User: The target is UPF0297 protein GX291_04550, from Bacillota.

Target sequence: MSENLNNTMKYDGFQEQELSMSEVIRIVYRALKERGYEPENQIVGYILSGDPTYITSHNDARKLVRQVERDDLLAAILKSYIENEKIAE

Starting minibinder: MSEEEREDAEKTLELLKKLEEMEKVETSLSSLRVLAYMAFARVEIVDKELSNEALREIKRARTVEELKEVIRKYLDEAIEEVERAIRAAQ

The two are predicted to dock like this:
Amino acid sequence: MSENLNNTMKYDGFQEQELSMSEVIRIVYRALKERGYEPENQIVGYILSGDPTYITSHNDARKLVRQVERDDLLAAILKSYIENEKIAE
Amino acid sequence: MSEEEREDAEKTLELLKKLEEMEKVETSLSSLRVLAYMAFARVEIVDKELSNEALREIKRARTVEELKEVIRKYLDEAIEEVERAIRAAQ
């Protein structure tokens, strides 16, 4: 493949712009479950600590959480809860 | 146990030792609870049942003294399990 890239052509194995926070959470949850962890405990541990090593590297879940901001993730979780519980209605 | 799990176990031991020190001094419920949660959530890498039991009791504790008793109940076993896992990976 062409190897004379400048930095503006870098990419990874998926398009970062295409993943919603819902998809991020789904991938992370599934990866943790497949490795036998309790996903809630590990995700909460990550959010409280800021340490991505709470998240398994399986299926690149750890790489994925490094690519998002924790405040955006937490806000998305809260927004989903508010909508599902109809709290603002 | 993979090399990644060994490194994670070493981080877990560090948090458990920090929790052991913080449990012995004056502290707030909120601060101690966050540290206890972070430490015992990591224990799952070596002992899922111990981790889950400890976390359940941590979530129920309503005073610093109740929380310290929960920590004391589980801390020594957690440290031993993590240390054993680290030695087994050498």

All structures and binding outcomes here are computed predictions, not laboratory measurements.

Is mutating binder alanine 41 to tyrosine harmful or helpful to the complex?

Expert: Harmful, by prediction. Ala41, on helix 2, makes a backbone hydrogen bond to target Gln42, whereas the mutant has no reliable bound arrangement. The large ring may not fit there.

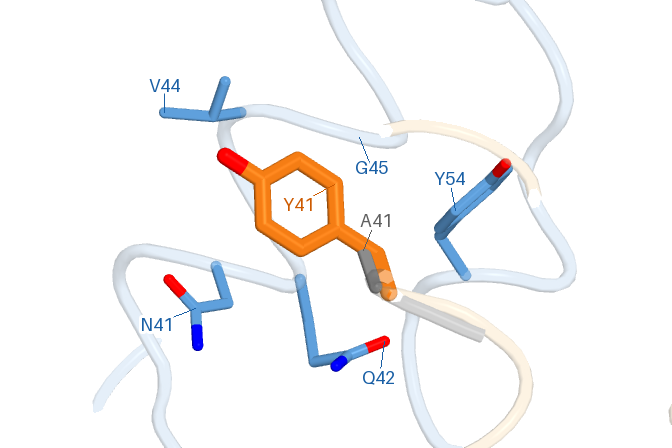
Alanine 41 to tyrosine, with the old side chain gray, the new one orange and target residues, including Asn41 and Gln42, blue. The close-ups each come from a single predicted structure, whose polar contacts are dashed; some don't hold up in repeat predictions, and the text doesn't count them.

User: Would glutamate 5 to arginine be worth keeping?

Expert: Not especially; predicted binding barely changes. Neither side chain at this helix 1 position holds a contact with the target, which probably explains why reversing the charge matters little.

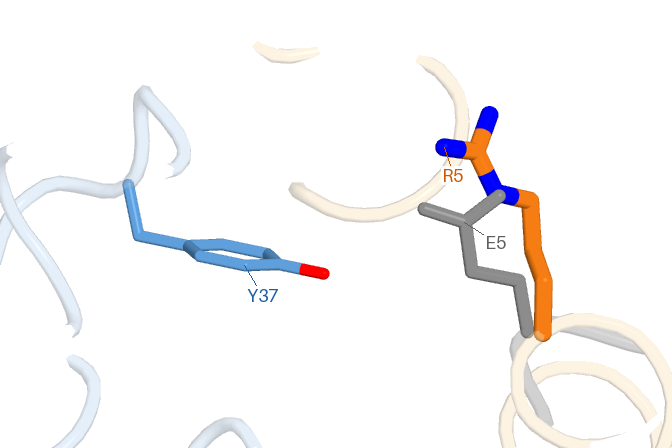
Glutamate 5 to arginine, with target Tyr37.

User: How does glutamate 44 to aspartate affect the bound state?

Expert: Its modelled stability is about the same, so Glu44 stays. From helix 2, glutamate lies against target Tyr37 and Glu38 and hydrogen-bonds to Gln42 and the Glu38 backbone. The shorter aspartate keeps only the Tyr37 contact and the backbone bond. Perhaps in compensation, it avoids Glu38's like charge, and binder Ala41 gains contact with target Asn41.

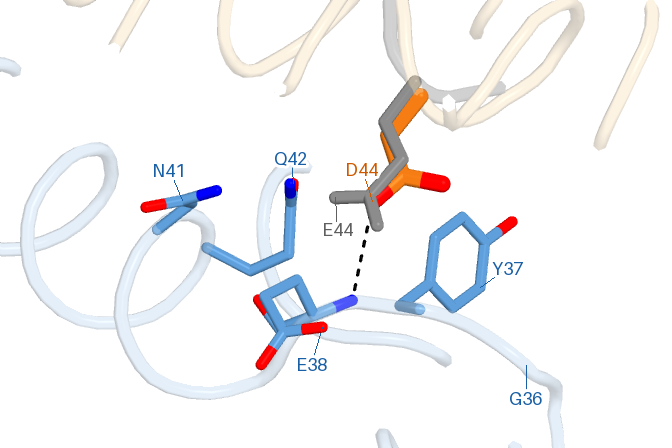
Glutamate 44 to aspartate, with target Tyr37, Glu38 and Gln42.

User: Is isoleucine 45 to methionine harmful or helpful?

Expert: Helpful, the prediction suggests, and this mutant becomes the baseline. Ile45, on helix 2, only grazes target Tyr37, while methionine rests against both Tyr37 and Tyr54. Its longer, flexible chain seems to reach these rings better, although binder Lys48 stops packing against target Glu38.

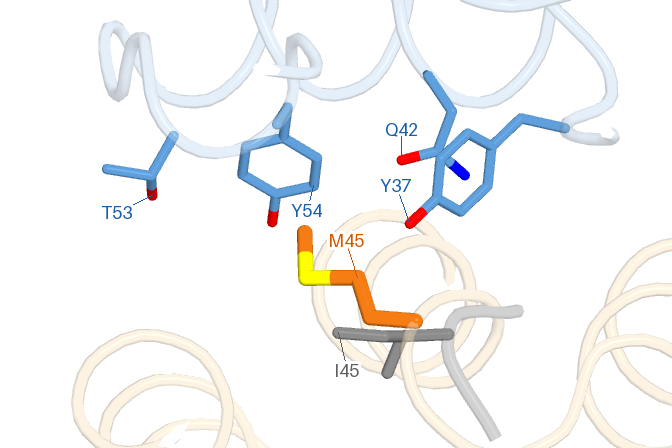
Isoleucine 45 to methionine, with target Tyr37 and Tyr54.

User: Does aspartate 47 to asparagine harm or help the complex?

Expert: Neither; it is predicted to be roughly neutral and is not kept. This binder loop position makes no lasting target contact, charged or uncharged.

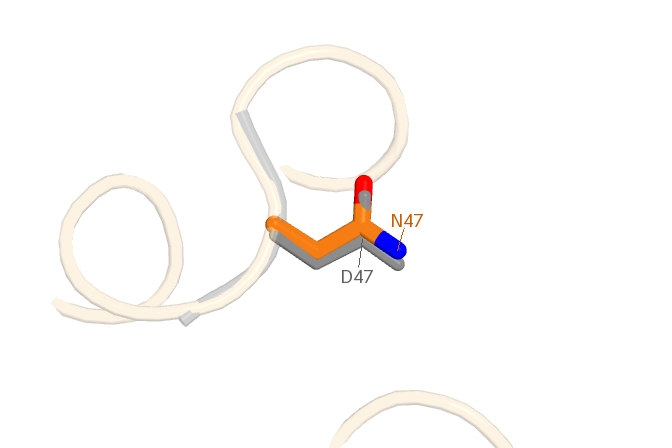
Aspartate 47 to asparagine, with no target residue close enough to draw.

User: Would lysine 11 to alanine, methionine 38 to glutamate and arginine 42 to alanine be worth adopting together?

Expert: No, predicted binding declines sharply. In the baseline, Lys11 and Arg42 both form salt bridges with target Asp51, and Arg42 also hydrogen-bonds to target Thr53 and leans on Tyr54. Met38 covers target Leu48 and Ser49. The mutant cannot be placed on the target with confidence. Removing the bridges and putting a charge beside leucine could both hurt, but their effects cannot be separated here.

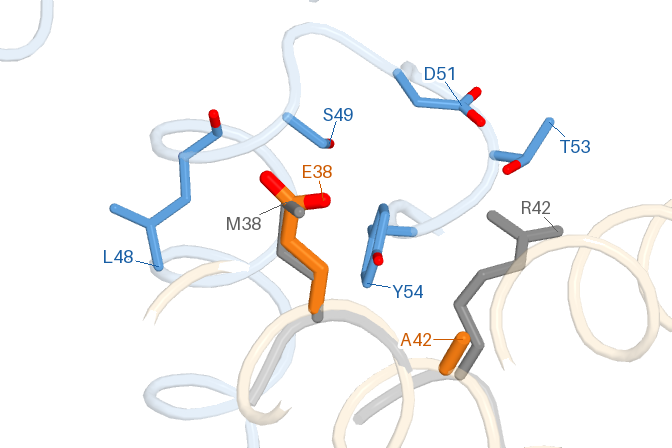
Methionine 38 to glutamate and arginine 42 to alanine, with target Leu48, Asp51 and Tyr54.

User: What do leucine 15 to tyrosine, tyrosine 37 to phenylalanine and alanine 41 to histidine together do to the bound state?

Expert: They are predicted to destabilise it. Where Leu15 only brushes target Tyr54, Tyr15 packs against it and hydrogen-bonds to Asp51. His41 adds contacts with target Asn41 and Val44. However, Phe37 loses the tyrosine's hydrogen bond to target Asn41 and its packing against Val44 and Leu48, and binder Leu55 loses its contact with Asn41. The losses seem to outweigh the gains, though no single mutation can be blamed.

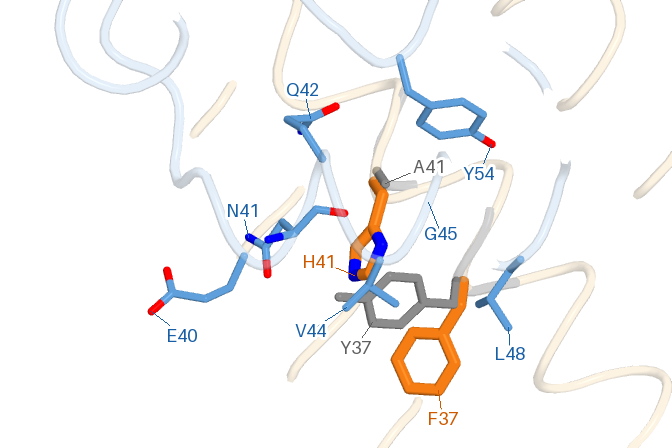
Alanine 41 to histidine and tyrosine 37 to phenylalanine, with target Asn41, Val44 and Leu48.

User: Is glutamate 21 to arginine harmful or helpful?

Expert: Neither, going by the prediction, so the baseline stands. Both residues sit on helix 1 without engaging the target.

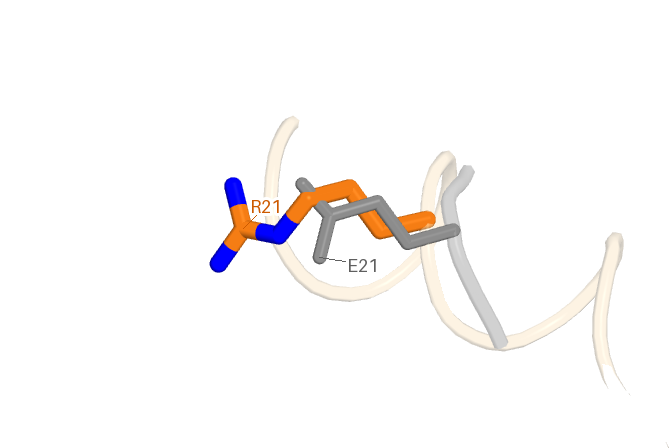
Glutamate 21 to arginine, with no target residue nearby.

User: Does asparagine 52 to isoleucine harm or help the complex?

Expert: It is predicted to help, and it joins the baseline. Asn52, on helix 3, only skims target Glu38 and Asn41. Isoleucine settles against Glu38, and binder Lys48 regains its packing there. A nonpolar side chain plausibly suits the carbon stretch of that glutamate.

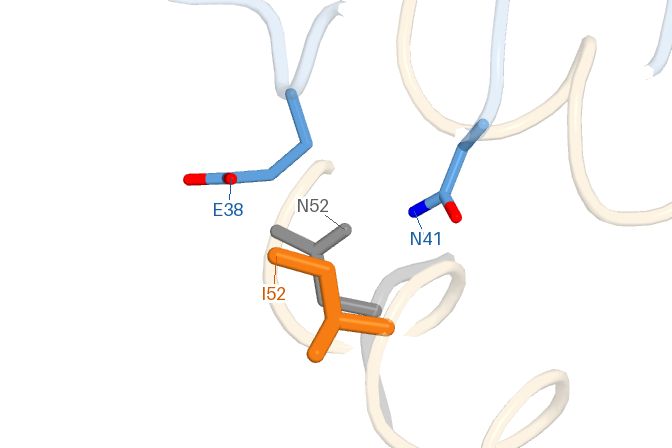
Asparagine 52 to isoleucine, with target Glu38 and Asn41.

User: Would methionine 22 to phenylalanine, serine 31 to lysine and alanine 54 to methionine be worth keeping together?

Expert: Yes, predicted binding improves, and all three carry forward. These positions, one on each helix, have no persistent target contact before or after, and binder Glu4 loses its packing against target Arg62. The contacts do not explain the gain, and no one mutation can take the credit.

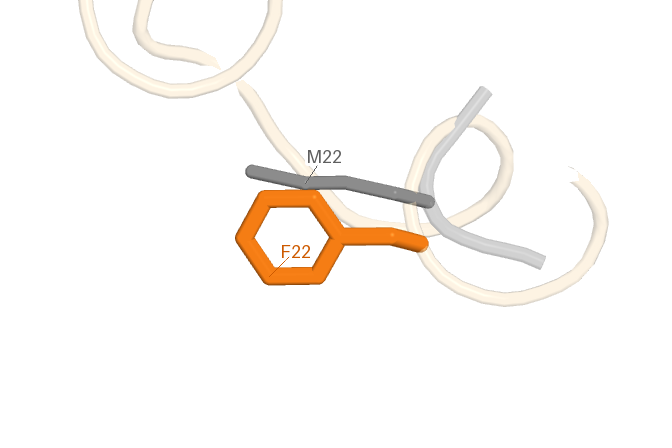
Methionine 22 to phenylalanine, with no target residue nearby.

User: How would you characterise the impact of methionine 38 to phenylalanine?

Expert: The modelled bound state is strongly destabilised. Both residues, on helix 2, touch target Leu48 and Ser49 and make a backbone hydrogen bond to Tyr54. Neighbouring binder Tyr37, however, trades its contact with target Leu48 for Gly45 and a hydrogen bond to the Asn41 backbone. The rigid ring may disturb the local fit, though these shifts hardly explain so large a decline.

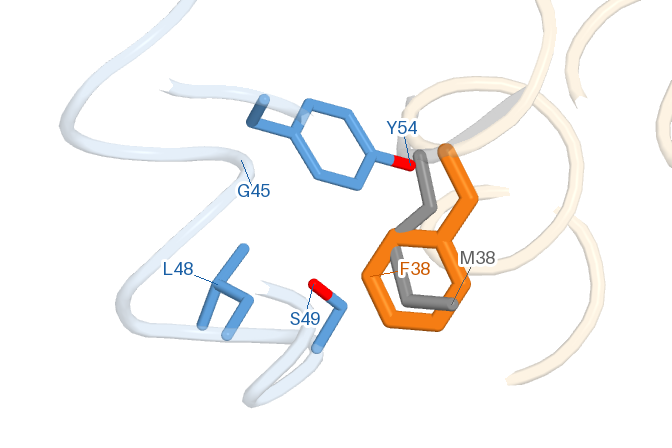
Methionine 38 to phenylalanine, with target Gly45, Leu48, Ser49 and Tyr54.

User: Is lysine 11 to serine harmful or helpful?

Expert: Harmful, according to the prediction. Lys11 reaches from helix 1 to form a salt bridge with target Asp51, while short, uncharged serine holds no contact. That bridge appears to matter even with binder Arg42 pairing with the same aspartate.

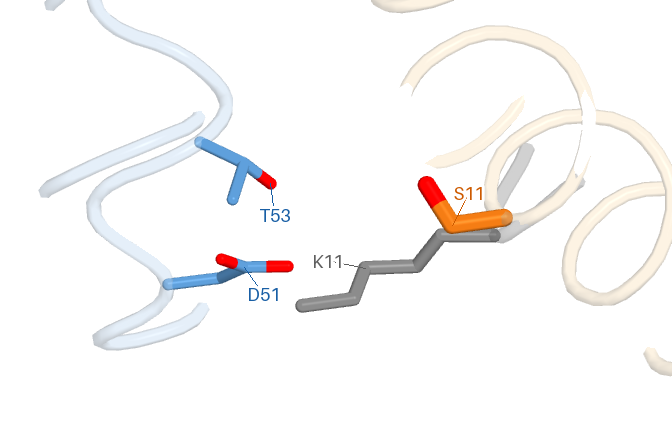
Lysine 11 to serine, with target Asp51 and Thr53.

User: Does aspartate 8 to glutamine harm or help the complex?

Expert: It is expected to harm it. The helix 1 salt bridge from Asp8 to target Arg62 gives way to a hydrogen bond with the target's Thr53 backbone, apparently a poor substitute for the charge pair.

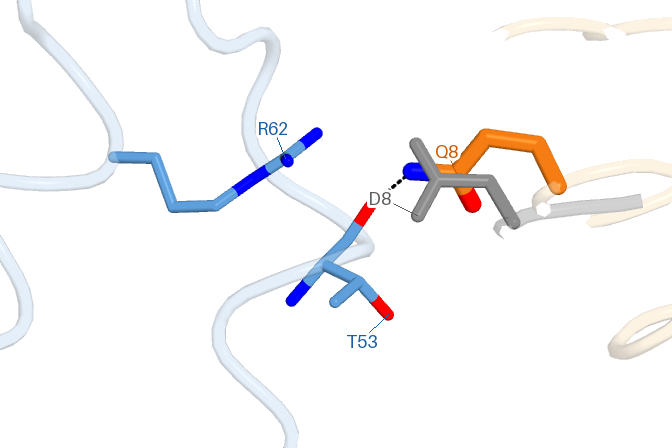
Aspartate 8 to glutamine, with target Thr53 and Arg62.

User: Would glutamate 44 to asparagine be worth keeping?

Expert: No, computed binding declines. Asparagine still touches target Tyr37 but loses the Glu38 packing and the hydrogen bonds to Gln42 and the Glu38 backbone. Binder Ala41 also loses its bond to Gln42. Aspartate, similar in size, keeps the Glu38 backbone bond and is tolerated in an earlier baseline, so the carboxylate may matter more than length.

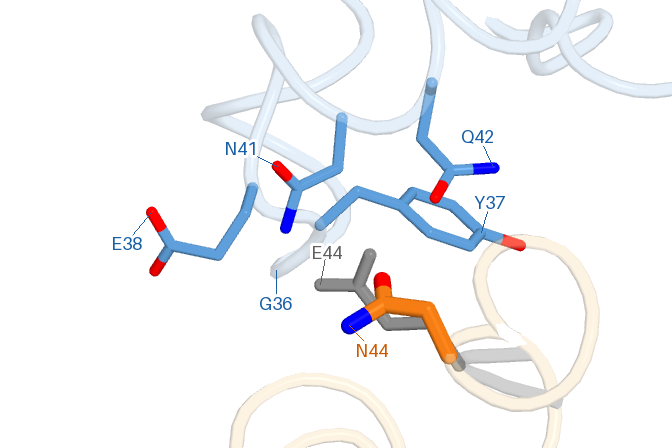
Glutamate 44 to asparagine, with target Tyr37, Glu38 and Gln42.

User: What does alanine 9 to lysine do to the bound state?

Expert: It is predicted to stabilise it, and Lys9 enters the baseline. Neither residue at this helix 1 position contacts the target consistently, so the interface offers no direct explanation.

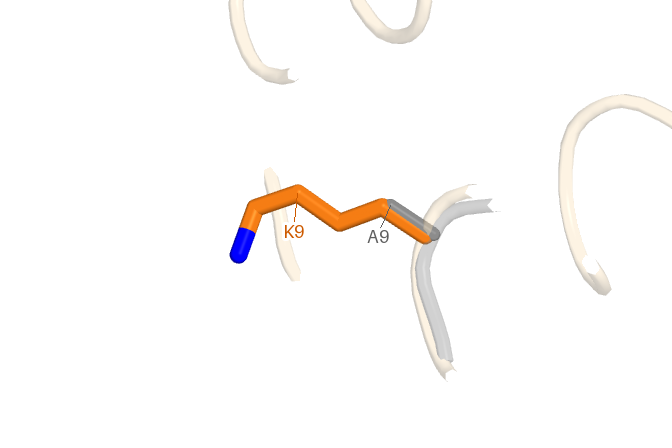
Alanine 9 to lysine, with no target residue nearby.

User: Is lysine 17 to glutamate harmful or helpful?

Expert: Neither, as modelled, so Lys17 stays. This helix 1 position does not engage the target with either charge.

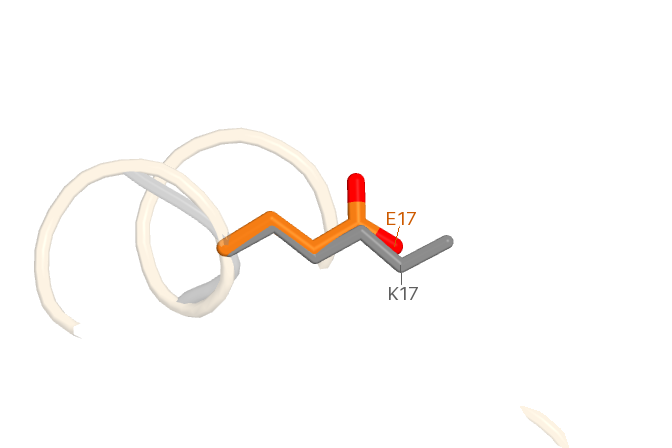
Lysine 17 to glutamate, with no target residue nearby.

User: On this baseline, does aspartate 47 to asparagine harm or help the complex?

Expert: It is again predicted to be roughly neutral and is left out. The loop still makes no stable target contact through either residue.

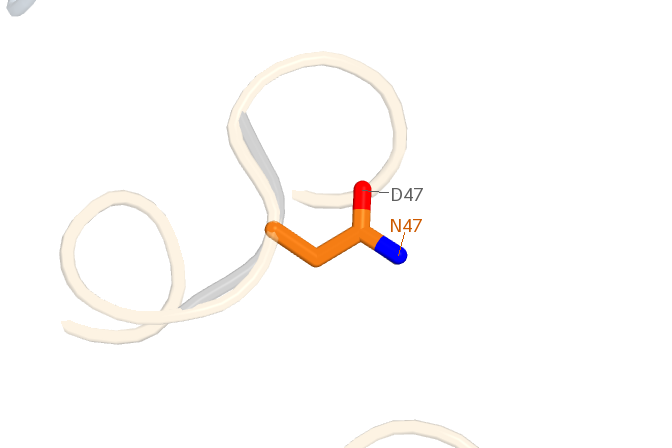
Aspartate 47 to asparagine, with no target residue nearby.

User: Which design comes out best, and what does this target want from a binder?

Expert: The best design is: MSEEEREDKEKTLELLKKLEEFEKVETSLSKLRVLAYMAFARVEMVDKELSIEMLREIKRARTVEELKEVIRKYLDEAIEEVERAIRAAQ

It carries Lys9, Phe22, Lys31, Met45, Ile52 and Met54. Its predicted binding is far better than the starting design's, and its interface is modelled with confidence.

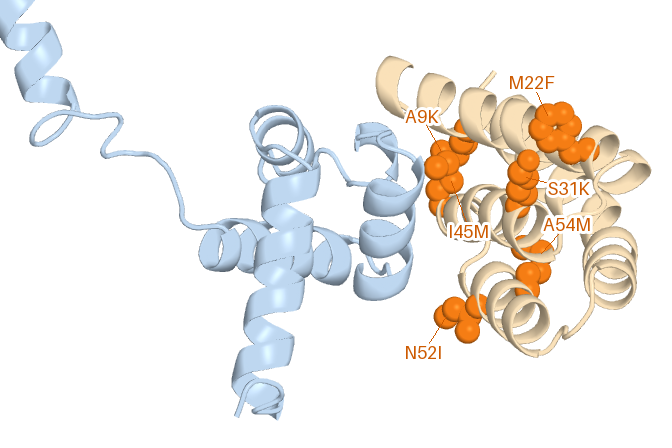
The final complex, with the target pale blue, the binder pale orange and side chains that differ from the start as orange spheres.

The predictions favor complementary charges: binder Glu4 and Asp8 facing target Arg62, Lys11 and Arg42 facing target Asp51, and Lys48 facing target Glu38. Of these, only Asp8 and Lys11 are supported by single mutants. Binder position 44 suits a carboxylate that can hydrogen-bond to the target's Glu38 backbone.

For packing, they favor binder Tyr37 against target Val44 and Leu48, flexible Met38 against target Leu48 and Ser49, and Met45 against target Tyr37. On helix 3, nonpolar Ile52 and Leu55 meet target Glu38 and Asn41 respectively. Binder position 41 appears best left as small alanine, its backbone bonded to target Gln42.

They argue against bulky rings at binder positions 38 and 41, and against replacing the charges at 8, 11 and 44 with neutral side chains.